Side-chain swaps in a minibinder against SdhE

The target is the FAD assembly factor SdhE from Mannheimia succiniciproducens.

Target sequence: MAEYDKLRLEWDCRRGMLELDKIIMPFYLEQFDNLTETQKATFVRLLACTDLQLFSWLFKRARASDTELQQMVDLILEKQGVVINN

Starting binder sequence: SRRSREHKEMLLEGARKLAAISDPEDARVRAERVAELAREVVPSERDRRELIRFLKRMLRSPRRRRAIAREIARALDRIFQ

Folding the sequences together gives this model.
């Protein structure tokens, strides 16, 4: 199992946009420990993306070209879908 | 140590990102998160207060945010030497 720094992950989940914070942080707190190792690595890669990229993907204004990143976006939307409207 | 270098980089990253945020409420939220991190990872109460004062100045002075971020970077170099 890869070692993940909880402080770093929580920091990376906190974005510069409230809309992102309301989606990403709850997903992390509720789902991260249950992800597969591949999914955990993909989530960490997703957190390295910019706020603009994350906003465009999570609010369905664009899709990520990287298949694994888009699969993670889809999972986040699935688990947090009731918070995302319009 | 590796962890200390990582904590320094996280604070520096936060300050730099704060400096680039144009929306006032988003900036306030980011500043609160940087302050929370500083309280957790900066050992000295005096140094924590110094960093928090810089963050408050960044919010009050949008035109000076890049300059204040550089002041924070210099303070972090001293704190995490």
């Amino acid at each position: 199992m890869a070692e993940y720094d909880k402080l770093r992950l929580e920091w990376d989940c906190r974005r510069g946009m409230l809309e992102l914070d309301k989606i990403i942080m709850p997903f992390y707190l509720e789902q991260f420990d249950n992800l597969t190792e591949t999914q955990k690595a993909t989530f960490v890669r997703l957190l390295a993306c910019t706020d603009l990229q994350l906003f465009s993907w999570l609010f369905k204004r664009a899709r990520a070209s990287d298949t694994e990143l888009q699969q993670m976006v889809d999972l986040i939307l699935e688990k947090q879908g009731v918070v995302i409207n319009n | 140590s590796r962890r200390s270098r990582e904590h320094k980089e996280m604070l520096l990253e936060g300050a730099r990102k704060l400096a680039a945020i144009s929306d006032p409420e988003d900036a306030r939220v980011r500043a609160e998160r940087v302050a929370e991190l500083a309280r957790e990872v900066v050992p000295s109460e005096r140094d924590r207060r110094e960093l928090i004062r810089f963050l408050k100045r960044m919010l009050r002075s949008p035109r000076r945010r890049r300059a204040i971020a550089r002041e924070i970077a210099r303070a972090l170099d001293r704190i995490f030497q």

All structures and outcomes described here are computed predictions, not laboratory measurements.

1. The first swap, D26Y, replaces the acidic Asp26 in the binder's helix 2 with an aromatic ring. The starting design, which is the current lead, has no reliable placement on the target, so Asp26 has no contacts to report. The mutant scores just as poorly, remains unplaced and is dropped.

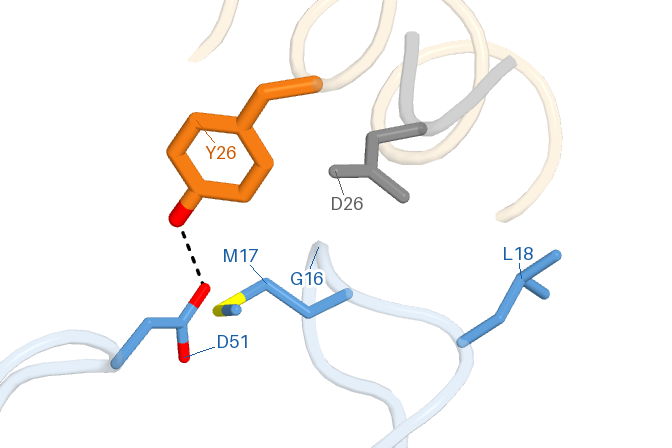
D26Y near target Gly16, Met17, Leu18 and Asp51, with the old side chain in gray, the new one in orange and target residues in blue. Throughout, dashed lines are the polar contacts of just the one model drawn; only those that persist from model to model count as bonds in the text.

2. G14Y puts a large side chain on helix 1 of the binder, where Gly14 has no assignable partner. Predicted binding is unchanged and still poor. No definite binding mode emerges, so glycine stays.

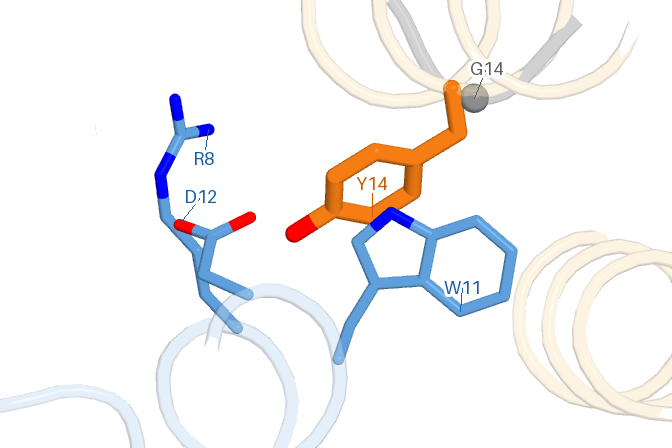
G14Y with target Arg8, Trp11 and Asp12, the old binder overlaid on the new pose.

3. D26E returns to binder Asp26, whose partners are unknown, and lengthens it by one methylene while keeping the charge. The mutant scores level with the current lead and is set aside. Extra reach alone appears insufficient to settle the binder on the target.

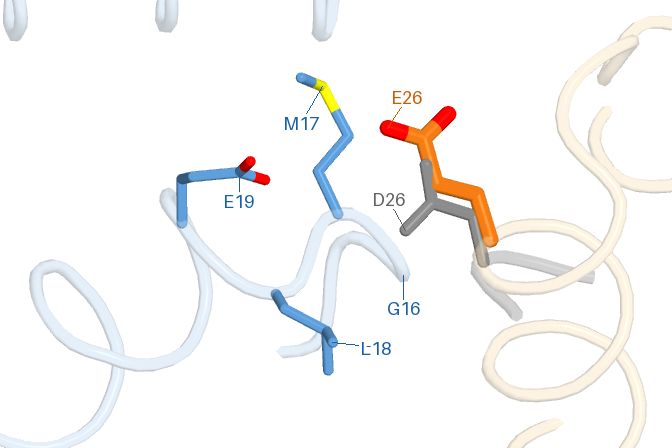
D26E beside target Gly16, Met17, Leu18 and Glu19.

4. This mutant combines G14W in helix 1 with E25L and R33Y in helix 2, trading a glycine and two charged residues, none with defined contacts, for more hydrophobic ones. Predicted binding stays equally poor. The added nonpolar surface yields no dependable placement, and none of the swaps is kept.

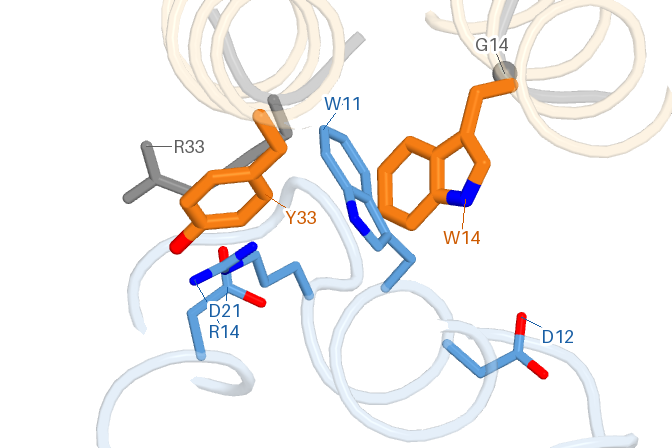
R33Y and G14W with target Trp11, Asp12, Arg14 and Asp21.

5. V34T exchanges a methyl group for a hydroxyl at binder Val34, a helix 2 residue with no assignable partner. The swap is predicted to stabilize the complex, and the mutant becomes the current lead. The binder now takes a definite position, with its Thr34 just grazing target Trp11. So light a contact does not by itself explain the gain.

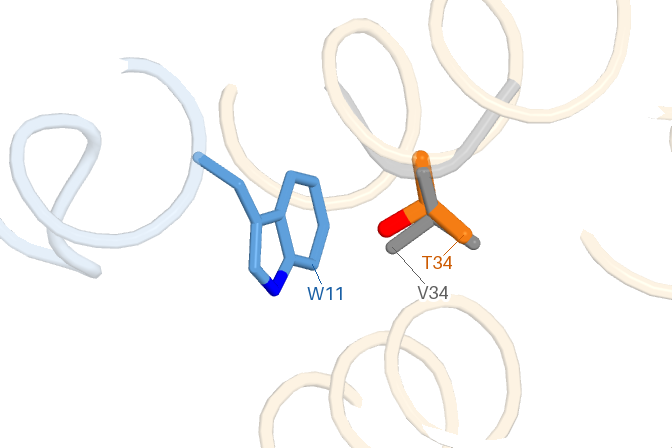
V34T next to target Trp11.

6. E13N shortens and neutralizes binder Glu13 in helix 1. The glutamate forms a salt bridge with target Arg8 and a hydrogen bond to target Trp11, though it also lies near the target's negative Asp12. Predicted binding is reduced, and Glu13 stays. The mutant cannot be placed reliably, which suggests that the two favorable interactions outweigh the nearby repulsion.

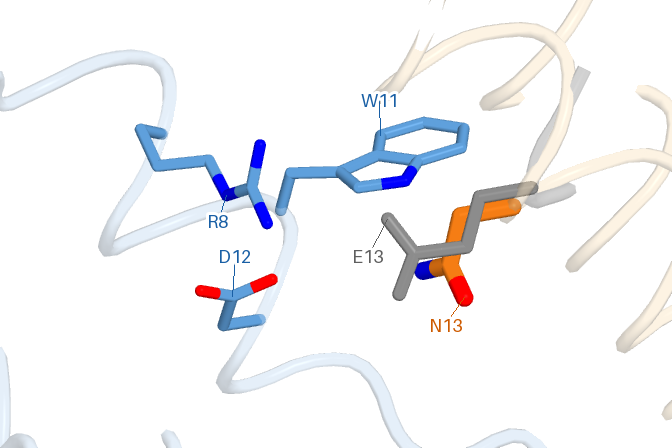
E13N among target Arg8, Trp11 and Asp12.

7. T34L puts a larger, purely aliphatic side chain where binder Thr34 brushes target Trp11. The mutant scores below the current lead and is discarded. As with valine here, the binder has no settled position. The threonine hydroxyl may matter, although no hydrogen bond from it to the target is seen.

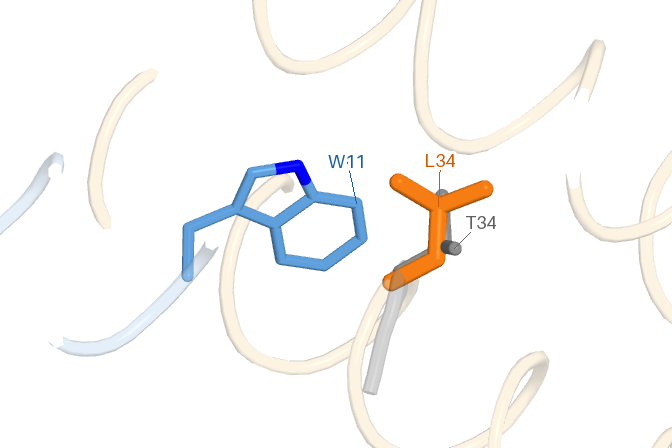
T34L alongside target Trp11.

8. R30Y, R33E and E40R alter helix 2 together. Binder Arg30 hydrogen-bonds to the backbone of target Arg14, binder Arg33 lies against that same positive residue, and binder Glu40 only skims target Leu7. Predicted binding is greatly improved, and all three swaps pass into the current lead. Binder Tyr30 now spreads across target Trp11, Arg14, Arg15 and Gly16. Binder Glu33 forms a salt bridge with target Arg14, albeit near the target's acidic Asp21, and binder Arg40 forms another with target Glu10. Helix 1 also gains: binder Met10 makes a backbone hydrogen bond to target Trp11, and binder Lys17 rests on target Arg15 and hydrogen-bonds to its backbone. Broad aromatic packing and better matched charges probably both help, but no single swap can be credited.

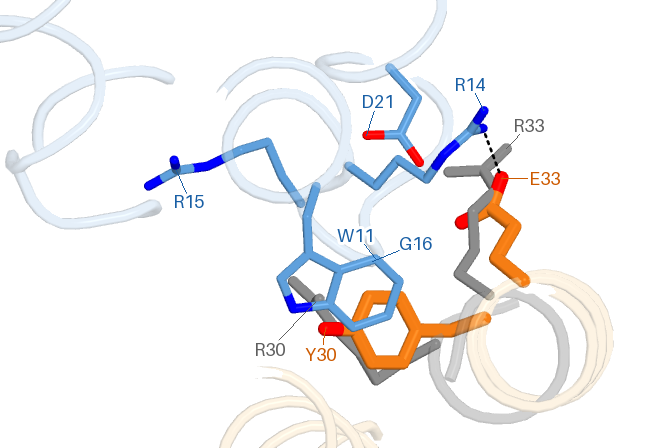
R30Y and R33E with target Trp11, Arg14, Arg15, Gly16 and Asp21.

9. D26K, E33K and R40T change three charges on helix 2. Binder Asp26 touches target Gly16 and hydrogen-bonds to the backbone of target Leu18, close to target Glu19, while binder Glu33 and Arg40 pair with target Arg14 and Glu10. The combination is predicted to destabilize the complex and is not kept. New contacts do form: binder Lys26 pairs with target Asp51, binder Lys33 hydrogen-bonds to the backbone of target Trp11 and Arg14, and binder Thr40 meets target Leu7. However, both earlier salt bridges disappear, as do the hydrogen bonds made by binder Met10, Lys17 and Asp26. The replacements seem to be worth less than the interactions they displace.

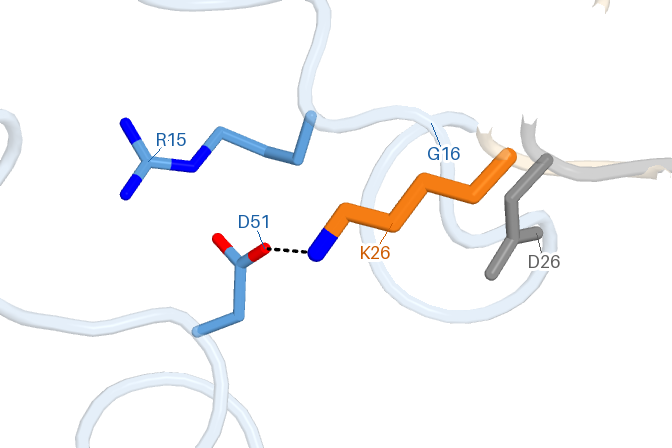
D26K with target Arg15, Gly16 and Asp51, the old binder superposed on the new pose.

10. E6I gives helix 1 a branched hydrophobic residue where binder Glu6 lies against target Arg8. This mutant scores below the current lead, so Glu6 remains. Binder Ile6 contacts target Tyr4 instead, joined by binder Arg3. Farther away, binder Asp26 loses target Gly16 and Leu18, and binder Thr34 loses target Trp11. A new contact at one end of the interface may be shifting the binder away from its partners at the other.

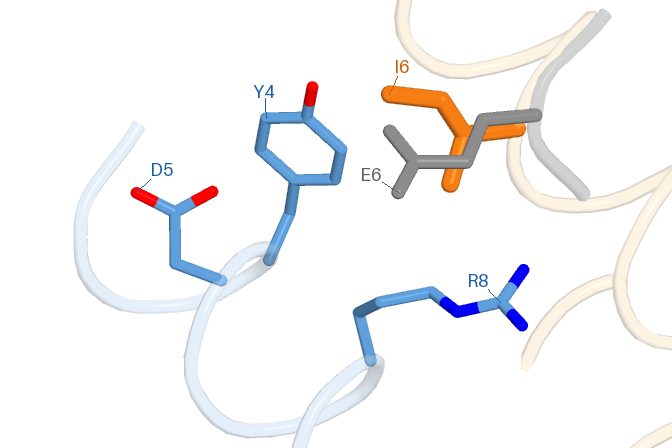
E6I near target Tyr4, Asp5 and Arg8.

11. R40H replaces binder Arg40, the helix 2 partner of target Glu10, with a shorter and mostly uncharged ring. Predicted binding is reduced, and arginine is retained. Binder His40 finds no lasting contact, and new packing between binder Glu25 and target Leu18 does not compensate. Because this swap stands alone, it supports the inference that the salt bridge to target Glu10 is valuable.

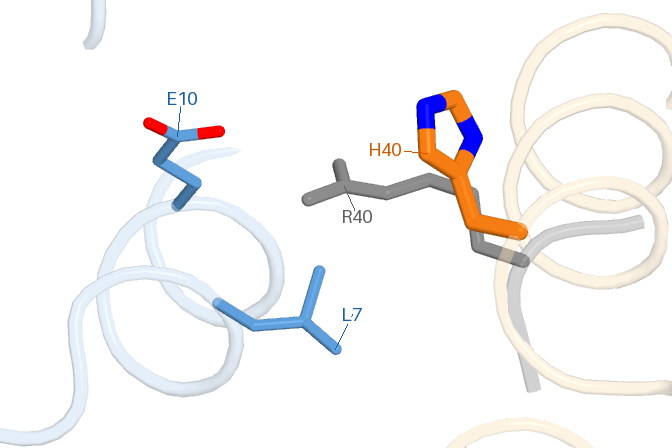
R40H with target Leu7 and Glu10.

12. E6Y and K17E in helix 1 come with L37A in helix 2. Binder Glu6 touches target Arg8, binder Lys17 contacts target Arg15 and pairs with target Asp51, and binder Leu37 sits against target Leu7 and Trp11. The mutant scores far below the current lead and is dropped. No trustworthy placement remains. Plausibly, an acid at position 17 repels target Asp51 and alanine leaves a hydrophobic gap, but the three effects cannot be separated.

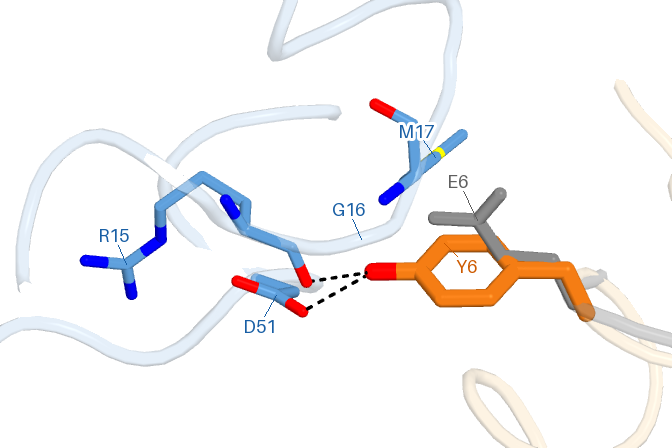
E6Y, with the old binder overlaid on the new pose and target Arg15, Gly16, Met17 and Asp51 drawn.

13. T34Y brings an aromatic ring to helix 2, where binder Thr34 now rests against target Trp11. Predicted binding is essentially unchanged, and the current lead keeps threonine. Binder Tyr34 contacts the same tryptophan, so bulk alone seems not to decide this position. Threonine and tyrosine share a hydroxyl that valine and leucine lack, but that link is tentative because the aliphatic pair appears only in an earlier background.

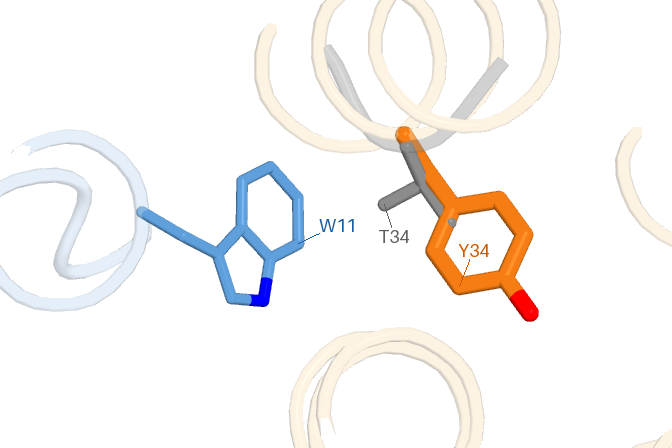
T34Y beside target Trp11.

14. K17R, D26I and L37Y span both helices. Binder Lys17 engages target Arg15 and Asp51, binder Asp26 meets target Gly16 and the Leu18 backbone, and binder Leu37 covers target Leu7 and Trp11. The swaps are predicted to destabilize the complex severely, and none is carried forward. With the binder's position now uncertain, the causes can only be inferred. An isoleucine side chain cannot hydrogen-bond, and arginine and tyrosine may fit poorly where smaller residues sit in the current lead.

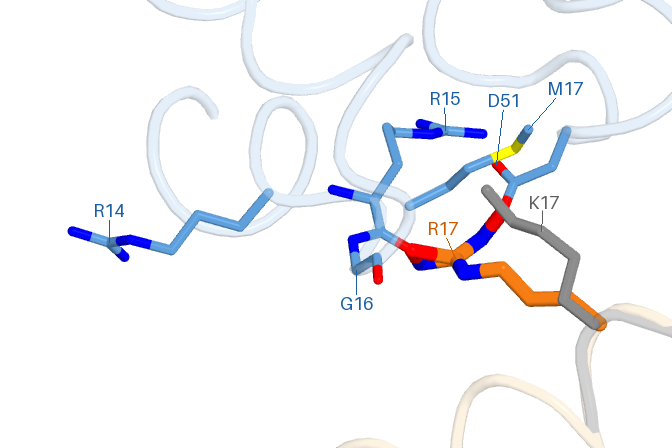
K17R with target Arg14, Arg15, Gly16, Met17 and Asp51, the old binder superposed on the new pose.

15. D26V, Y30S and R40K all lie on helix 2. Binder Asp26 holds the backbone of target Leu18, binder Tyr30 lies over target Trp11 and the loop from Arg14 to Gly16, and binder Arg40 pairs with target Glu10. Predicted binding is sharply reduced, so the current lead stands. The mutant has no clear binding mode. Lysine preserves the charge, but valine gives up a hydrogen bond acceptor and serine most of a packing surface; any of the three swaps could contribute.

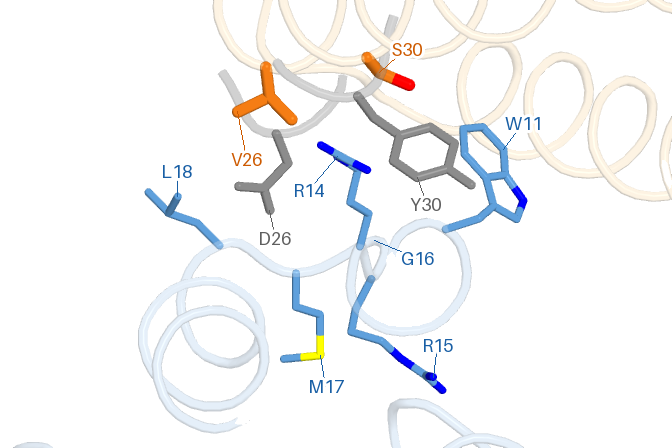
Y30S and D26V with target Trp11, Arg14, Arg15, Gly16, Met17 and Leu18.

16. G14V adds a branched side chain to helix 1, where binder Gly14 makes glancing contact with target Trp11. The mutant falls far below the current lead and is discarded. It no longer docks in a defined way, perhaps because glycine leaves room that the target's tryptophan needs. This reading also fits the lack of benefit from tyrosine or tryptophan here in the starting design. A residue with little contact can still matter through the space it leaves.

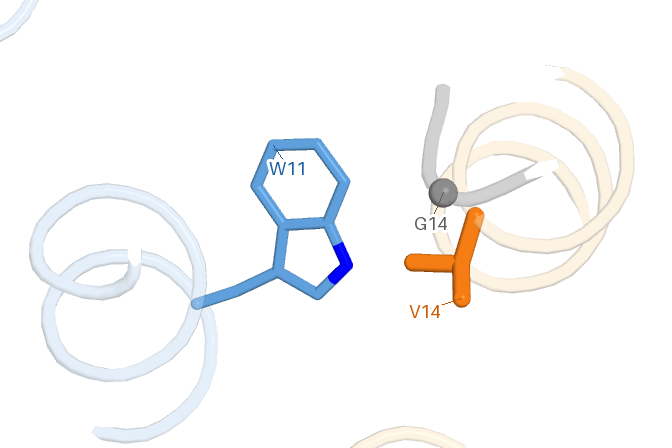
G14V next to target Trp11.

17. E33Q turns an acid on helix 2 into an amide of similar size. Binder Glu33 lies against target Arg14 and forms a salt bridge with it, while sitting close to target Asp21. Predicted binding is improved, and the mutant becomes the current lead. Binder Gln33 keeps the packing on target Arg14 and sheds both the salt bridge and the repulsion from target Asp21. Between opposite charges, a neutral residue may be the better compromise, since glutamate faces a like charge in the aspartate, as arginine or lysine would in the arginine.

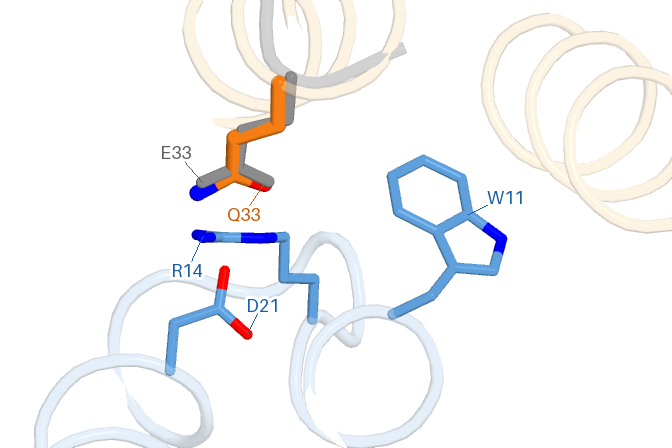
E33Q with target Trp11, Arg14 and Asp21.

Mutant 17 is the best design overall. It carries R30Y, R33Q, V34T and E40R relative to the start, scores far above it, and has a confidently predicted interface.

Final binder sequence: SRRSREHKEMLLEGARKLAAISDPEDARVYAEQTAELARRVVPSERDRRELIRFLKRMLRSPRRRRAIAREIARALDRIFQ

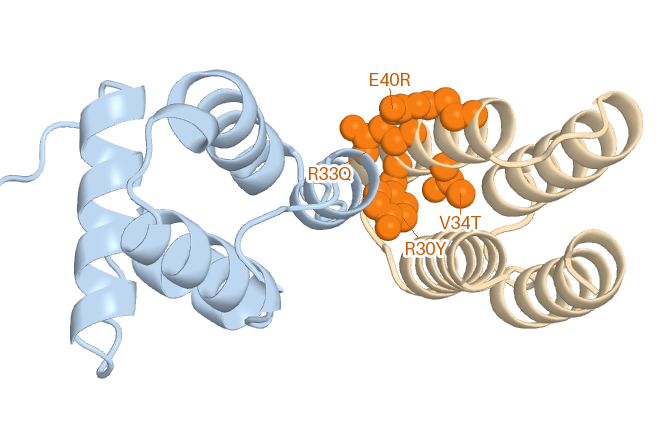
The whole final complex, with the target in pale blue, the binder in pale orange and side chains that differ from the start as orange spheres.

The predictions favor a binder that surrounds target Trp11 and covers the loop beyond it. An aromatic residue at binder position 30 spans both, while the binder's hydrophobic Met10 and Leu37 meet target Leu7 and Trp11. Binder position 34 accepts threonine or tyrosine, and position 14 is best left as glycine. Binder Ile21 extends the packing to target Gly16, and binder Glu25 and Val29 extend it to target Leu18.

Around this core, the predictions favor polar residues matched to their neighbors: acids at binder positions 6 and 13 for target Arg8, lysine at 17 for target Asp51 and the Arg15 backbone, aspartate at 26 for the target's Leu18 backbone, and arginine at 40 for target Glu10. Binder position 33, near both target Arg14 and Asp21, does best with neutral glutamine. Support for binder positions 17, 26, 30 and 37 comes from contacts and combined swaps, so it is less direct. The predictions argue against filling the space at position 14, placing leucine at 34 or isoleucine at 6, and giving up the salt bridges at 13 and 40.